The target is 5-formyltetrahydrofolate cyclo-ligase from Alphaproteobacteria.

Target sequence: MSEAAAKASLRSLLAQRRSALDPAWRKQASLRLAEQASGLPAPRHGGVVAGYLPIGEEIDPWPLIGVLTGAQCPVAAPVVVGKGRPLEFRILREGEPLEAGVMGTRHPAAGAPVVEPDFLIVPLLGFDRQGYRLGYGGGFYDRTLARLRRQRAIVAAGVAFDEQEVDSLPRGAHDERLDWIVTPTRLLAMSDM

Starting nanobody, numbered sequentially along the chain: QVQLVESGGGLVQAGGSLRLSCAASGYTDSIAIMGWFRQAPGKEREGVAAMILIDDRPLYADSVKGRFTISRDKGKNTVYLQMDSLKPEDTATYYCAALAEGSNGIYKWHWGQGTQVTVSS

Co-folded model of the target and the binder:
């Protein structure tokens, strides 16, 4: 089975597994992520923390980000700016307009400042204990992490329900590894091993 | 609208104790986390302690672990901060804070007006 076919099969399985979770538990689990904040590296003073605006059944990172930043760091959200390109990040402020993006996403309007985050909270469909994630197939975070890592030190933390773990993910040459994985019950520091 | 009212600050000698309280009112169903931040003169506001309300799970800054205890009154949207073994470096304005879900699903902090804690040596 090709890498692409294996990933497609896993995406279907993991999406189904996530849909099977109780919706009330999904909301509670998003709040339980916030318990893990003290075990993560502190964001740099004045540094930008990127979250994502959750869609569908994604775990919500914003309670965790709220505790992690303590309202002291600027926050940003991703914008898809083209197929095959890294994500752009724009400052996210309450009360400022959001625009519709691809595949049901929302993002800050074009007038919001463009920034380069050094702490990223990353969405995923699945993860393994080696620190790799399975995304939705666009490769946006792999390109984004690769670009940012060439230019600066960053922290990349994936967030997930515990049920999104698999034993081993199929990997491509360009798959970028996460530094951390955070679930409602676990904080996993990823090693080079 | 979430409104937060702190009380219980004051002047205390080093080694002493104080108890702060914070009552939330208004649209309180959206509150997920209540807690305390502090700001000393010339310093940035920093987190002290918080409680995740769904299961009363406390979180503490390292600088206060073992000395401060956050708790909640059952059936009320009121949290307390018991501050023991106070040190001069605990001197600050203490702000009650609530992390609540807003429009667009983004969580934001709501703040009280603050209460002064002064610890003399």
């Amino acid at each position: 089975m090709s890498e692409a076919a294996a990933k497609a099969s896993l995406r279907s399985l993991l999406a189904q597994r996530r849909s099977a979770l109780d919706p009330a538990w999904r909301k509670q689990a998003s709040l339980r992520l916030a318990e893990q904040a003290s075990g993560l590296p502190a964001p740099r003073h004045g540094g930008v923390v990127a979250g994502y605006l959750p869609i569908g059944e994604e775990i919500d990172p914003w309670p965790l980000i709220g505790v992690l930043t303590g309202a002291q760091c600027p926050v940003a959200a991703p914008v898809v700016v083209g197929k095959g390109r890294p994500l752009e990040f724009r400052i996210l402020r309450e009360g400022e307009p959001l625009e519709a993006g691809v595949m049901g996403t929302r993002h800050p309007a074009a007038g919001a400042p463009v920034v380069e985050p050094d702490f990223l909270i990353v969405p995923l469909l699945g993860f393994d204990r080696q620190g790799y994630r399975l995304g939705y197939g666009g490769g946006f975070y792999d390109r984004t992490l690769a670009r940012l890592r060439r230019q600066r030190a960053i922290v990349a933390a994936g967030v997930a329900f515990d049920e999104q773990e698999v034993d081993s993910l199929p990997r491509g040459a360009h798959d970028e590894r996460l530094d951390w994985i955070v679930t409602p019950t676990r904080l996993l520091a990823m090693s080079d091993m | 609208q979430v409104q937060l009212v702190e009380s219980g600050g004051g002047l205390v000698q080093a080694g002493g104790s104080l108890r702060l309280s914070c009552a939330a009112s208004g649209y309180t169903d959206s509150i997920a986390i209540m807690g305390w931040f502090r700001q000393a003169p010339g310093k940035e506001r920093e987190g002290v302690a918080a409680m995740i309300l769904i299961d009363d799970r406390p979180l503490y800054a390292d600088s206060v672990k073992g000395r401060f205890t956050i708790s909640r009154d059952k059936g009320k949207n009121t949290v307390y901060l018991q501050m023991d073994s106070l040190k001069p470096e605990d001197t600050a304005t203490y702000y009650c804070a609530a992390l609540a879900e807003g429009s667009n699903g983004i969580y934001k902090w709501h703040w009280g007006q603050g209460t002064q804690v002064t610890v003399s040596s």

All structures here are computed, and the effects on binding are estimates drawn from them, untested by experiment.

## Candidate 1: Y107S

Y107S, in the binder's CDR3, leaves predicted binding about the same, so the starting design stays. The tyrosine lies against target L31, W62 and P63, whereas serine reaches only W62. Elsewhere, binder L99 loses target G66 and binder I52 picks up L31, which may partly offset the missing ring.

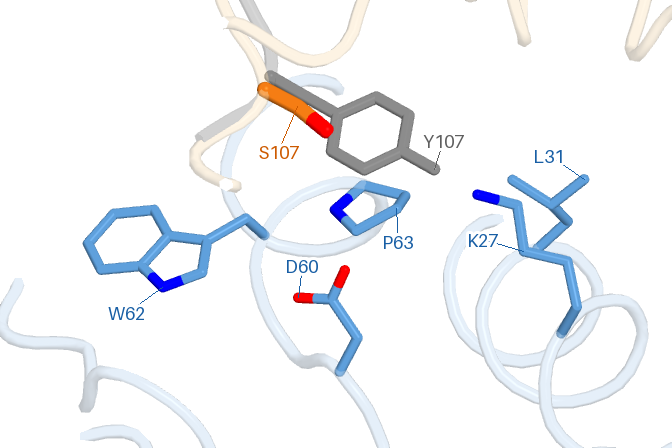
Y107S near target K27, L31, D60, W62 and P63, with the old side chain gray, the new one orange and target residues blue. Here and below, any dashes link polar atoms that lie close in one sampled model; the discussion ignores those that don't recur across predictions.

## Candidate 2: I52V

With I52V in CDR2, predicted affinity is higher. Isoleucine rests against A34 and E35 on a target helix, and valine, one carbon smaller, keeps only E35. The contacts do not explain the gain, though a compact side chain may sit more easily against the helix. This becomes the best design so far.

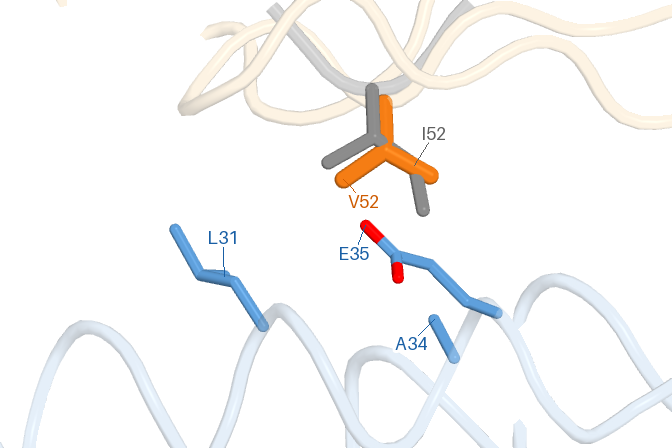
I52V beside target L31, A34 and E35.

## Candidate 3: L99V

The CDR3 swap L99V sends computed binding sharply down and is dropped. Leucine covers target P63 and G66, while with valine the binder cannot be placed reliably. Proline and glycine present a shallow surface suited to a nonpolar side chain, and valine, shorter and branched nearer the backbone, plausibly cannot reach it.

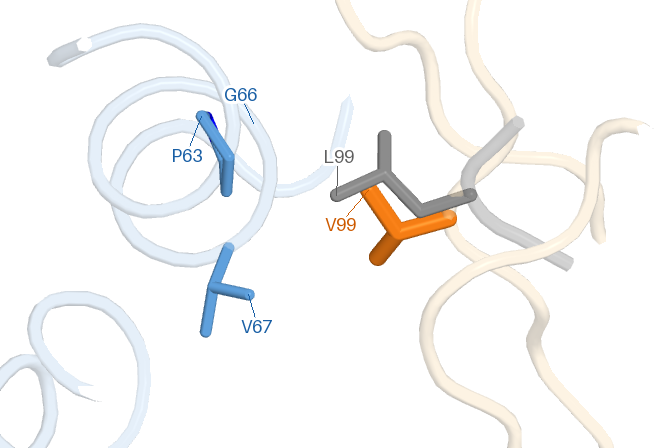
L99V with target P63, G66 and V67.

## Candidate 4: V52R

Predicted binding is far weaker with V52R in CDR2, so valine stays. Valine touches target E35, but the arginine variant has no dependable modeled complex. Although arginine could in principle pair with a glutamate, the order of preference (valine, isoleucine, then arginine) suggests a site with little room for a long, charged side chain.

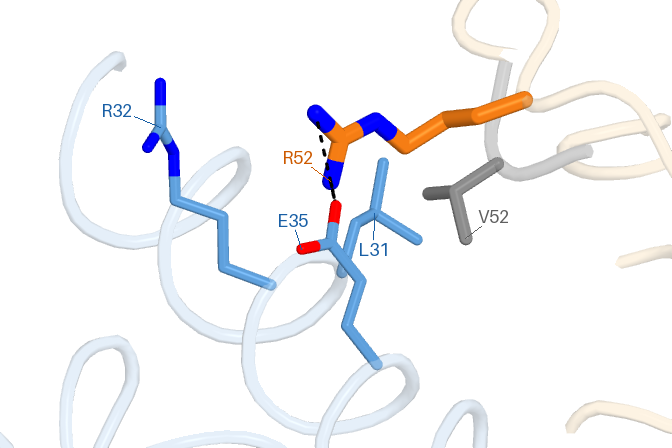
V52R near target L31, R32 and E35.

## Candidate 5: R57K

R57K, also in CDR2, outperforms the best design so far in silico and is carried forward. Both side chains lie along target E35, but arginine also brings its positive charge close to target R32. Lysine avoids that encounter, so relief of repulsion is a reasonable explanation.

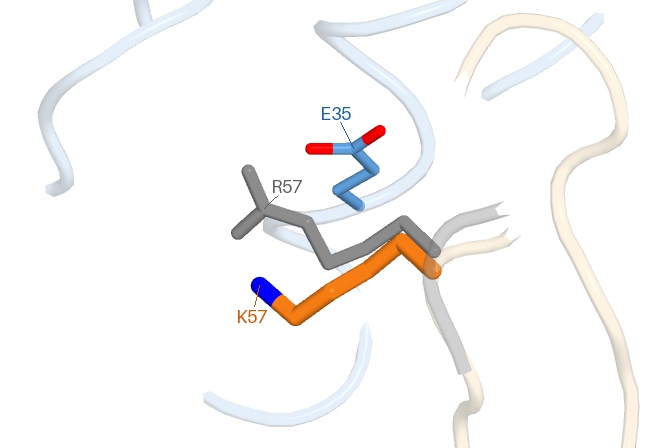
R57K next to target E35.

## Candidate 6: I33V

Computed binding goes up with I33V in CDR1. Isoleucine only grazes target A34 and V67, whereas valine settles against V67, a good nonpolar match. Binder V52 now meets target A34, binder D55 meets E35, and binder Y107 forms a hydrogen bond to K27, while binder L59 slips off E35. The smaller residue seems to let the surrounding loops seat better, and it joins V52 and K57 in the best design so far.

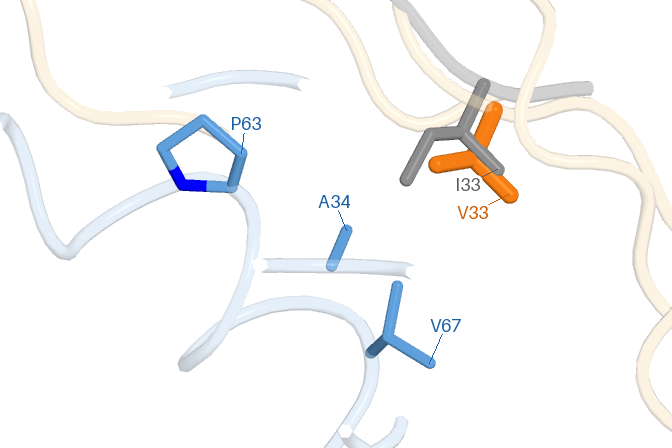
I33V among target A34, P63 and V67.

## Candidate 7: E101R

Reversing a CDR3 charge with E101R makes little difference to predicted affinity, and the swap is not kept. Glutamate forms a salt bridge with target K27, while arginine finds no stable partner. The hydrogen bond from binder Y107 to K27 also disappears. These polar links apparently add little, perhaps because water competes for them.

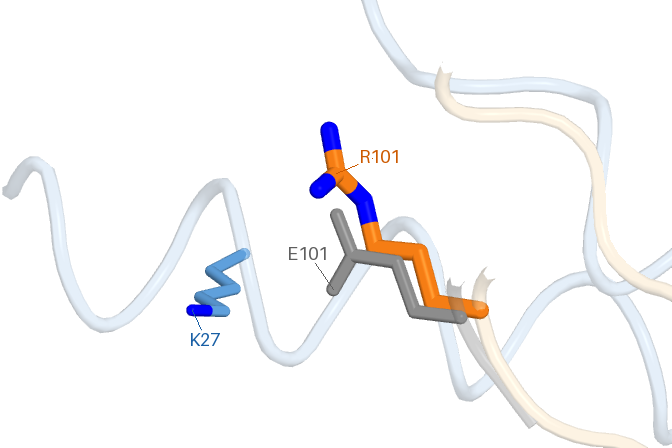
E101R near target K27.

## Candidate 8: A32V

A32V in CDR1 performs about as well in silico as the best design so far, which stands. Valine makes real contact with target L31, which alanine only brushes. However, binder Y107 loses L31, binder I106 trades target W62 for E94, and binder K108 no longer lies against E94. The added bulk appears to redistribute contacts without a net benefit.

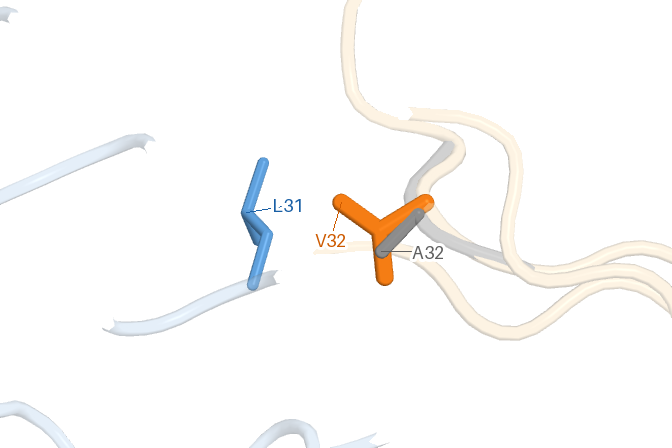
A32V beside target L31.

## Candidate 9: Y107I

Predicted affinity is lower with Y107I in CDR3, so tyrosine remains. Isoleucine keeps target W62 and P63 but gives up L31 and the hydrogen bond to K27. Binder V33, V52 and I54 also lose their contacts with target V67, A34 and L31, respectively. Since serine was tolerated in the starting design, losing the ring is an incomplete explanation. The branched side chain may instead disturb how the neighboring loops sit.

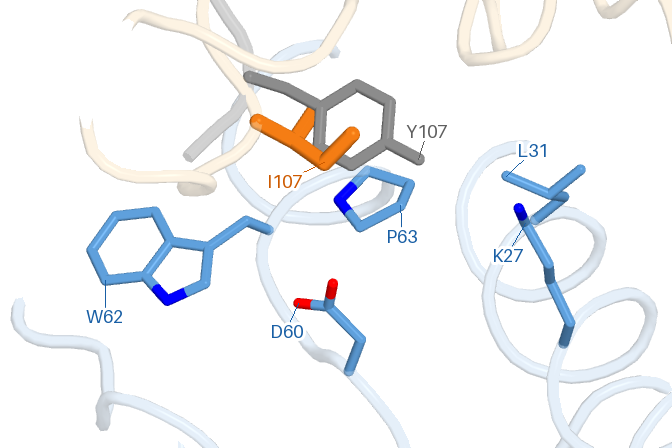
Y107I with target K27, L31, D60, W62 and P63.

## Candidate 10: Y107F

With Y107F at the same CDR3 position, computed binding holds steady, and the swap is not adopted. Phenylalanine preserves the ring's contacts with target L31, W62 and P63 but lacks the hydroxyl that bonds to K27. This comparison isolates that hydrogen bond and suggests it is dispensable.

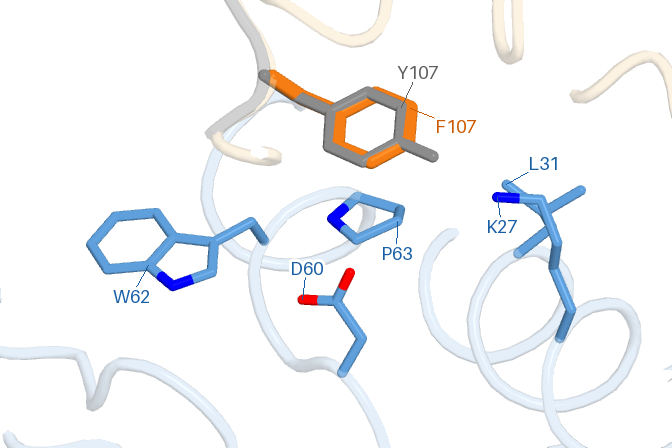
Y107F with target K27, L31, D60, W62 and P63.

## Candidate 11: K57M

K57M in CDR2 leaves predicted affinity essentially unchanged, and lysine stays. Methionine lies along target E35 as lysine does, but without a charge. The position therefore seems not to need a positive residue, which fits the idea that replacing arginine helped by removing repulsion from target R32.

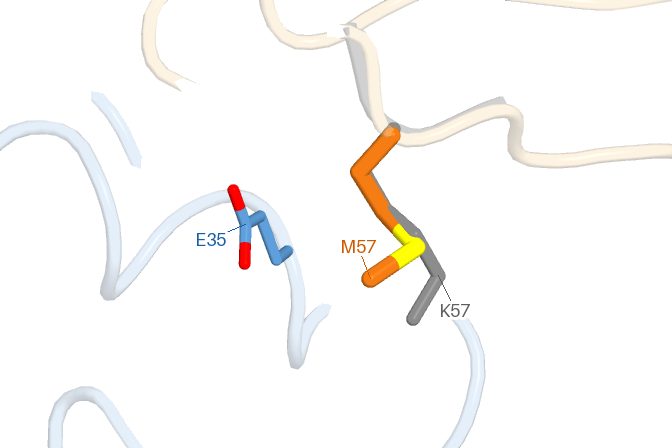
K57M next to target E35.

## Candidate 12: N104W

Predicted binding is neither stronger nor weaker with N104W in CDR3, so it is set aside. Asparagine only skims target L98 and R106, while tryptophan rests on L98. That nonpolar pairing looks suitable, but much of the large ring may remain exposed to water and contribute little.

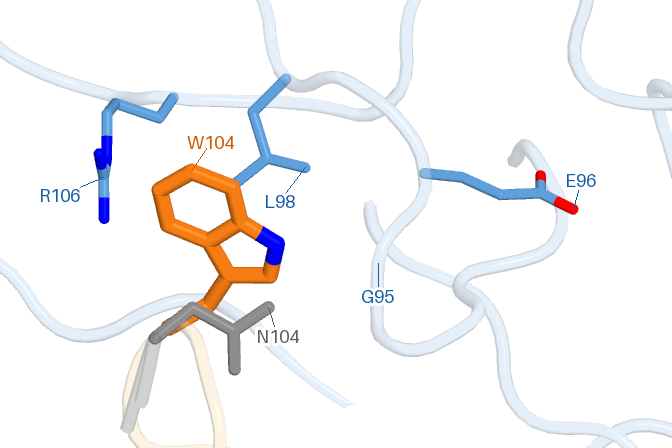
N104W near target G95, E96, L98 and R106.

## Candidate 13: E101P

The CDR3 swap E101P has no appreciable effect on computed binding, and glutamate is retained. Proline makes no lasting contact with the target, and both the salt bridge and binder Y107's hydrogen bond to target K27 are lost. With residues as different as arginine and proline tolerated, this position appears permissive.

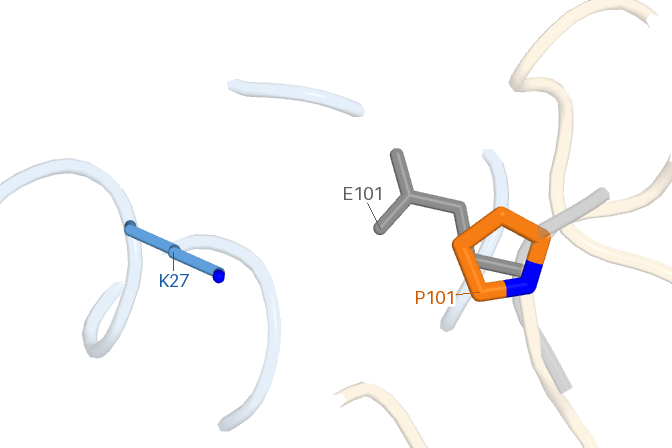
E101P near target K27.

## Candidate 14: L59Y

L59Y in CDR2 underperforms in silico and is discarded. Leucine sits only loosely near target A34, E35, S38 and V67. Tyrosine lies against E35 and S38 and hydrogen bonds to the backbone of E35, but binder V33 loses target V67. The larger ring may make its own contacts at the expense of a more useful nonpolar fit nearby.

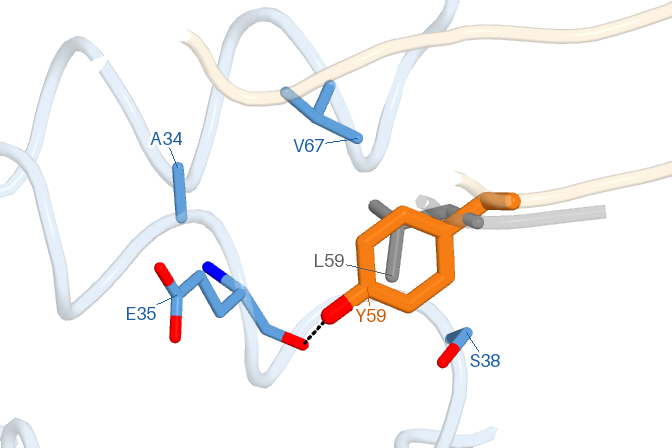
L59Y with target A34, E35, S38 and V67.

## Candidate 15: Y107R

Y107R in CDR3 makes predicted binding weaker and is not kept. Arginine gains a salt bridge with target D60 and still touches P63, but loses L31, W62 and the hydrogen bond to K27. Binder V52 also leaves target A34, and binder D55 fits less closely against target R32 and E35. As with isoleucine, the cost may come from unsettling CDR2, which neither serine nor phenylalanine appears to do.

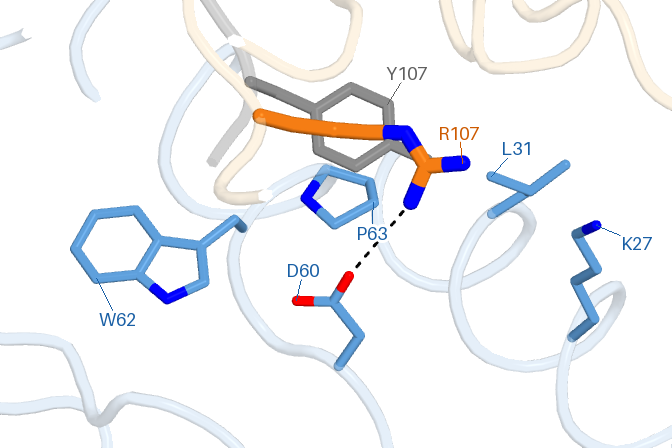
Y107R with target K27, L31, D60, W62 and P63.

## The final design

The best design overall is candidate 6, carrying I33V/I52V/R57K. Its predicted binding is far stronger than that of the start, and its interface is modeled with confidence.

Final sequence: QVQLVESGGGLVQAGGSLRLSCAASGYTDSIAVMGWFRQAPGKEREGVAAMVLIDDKPLYADSVKGRFTISRDKGKNTVYLQMDSLKPEDTATYYCAALAEGSNGIYKWHWGQGTQVTVSS

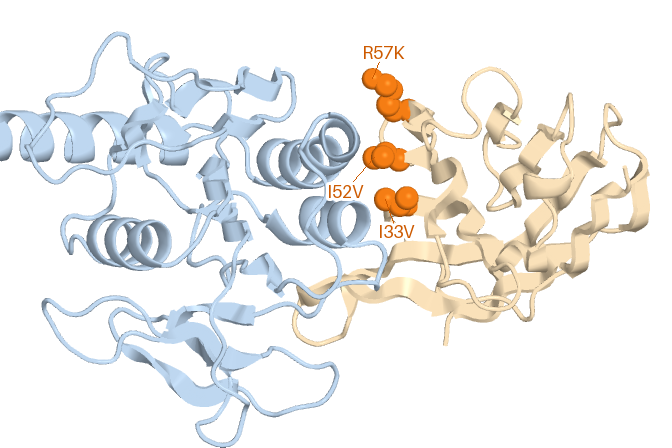
The whole final complex, with the target pale blue, the binder pale orange and the side chains that differ from the start as orange spheres.

## What this target wants

The predictions favor compact nonpolar residues against the target's helices, with valine at binder position 33 facing V67 and at 52 facing A34 and E35. At 99 they favor leucine, which covers target P63 and G66. At 57, lysine or methionine can follow target E35 without arginine's apparent conflict with target R32. At 107, tyrosine or phenylalanine covers target L31, W62 and P63, although serine was tolerated in the starting design. Binder positions 32, 101 and 104 are indifferent to the swaps tried.

Other parts of the modeled interface were never varied, so their importance is unknown. In CDR2, I54 lies against target Q28, L31 and R32, and D55 pairs with R32. In CDR3, I106 meets target L53, W62 and L92, K108 pairs with E94, and W109 covers G66, G70 and A71. Binder framework residues F37, E44 and R45 meet target G70, H45 and Q72, respectively.

The predictions argue most strongly against arginine at binder position 52 and valine at 99, and also against tyrosine at 59 and isoleucine or arginine at 107. Overall, they favor side chains that let neighboring loops stay seated over ones that add a hydrogen bond or salt bridge at those loops' expense.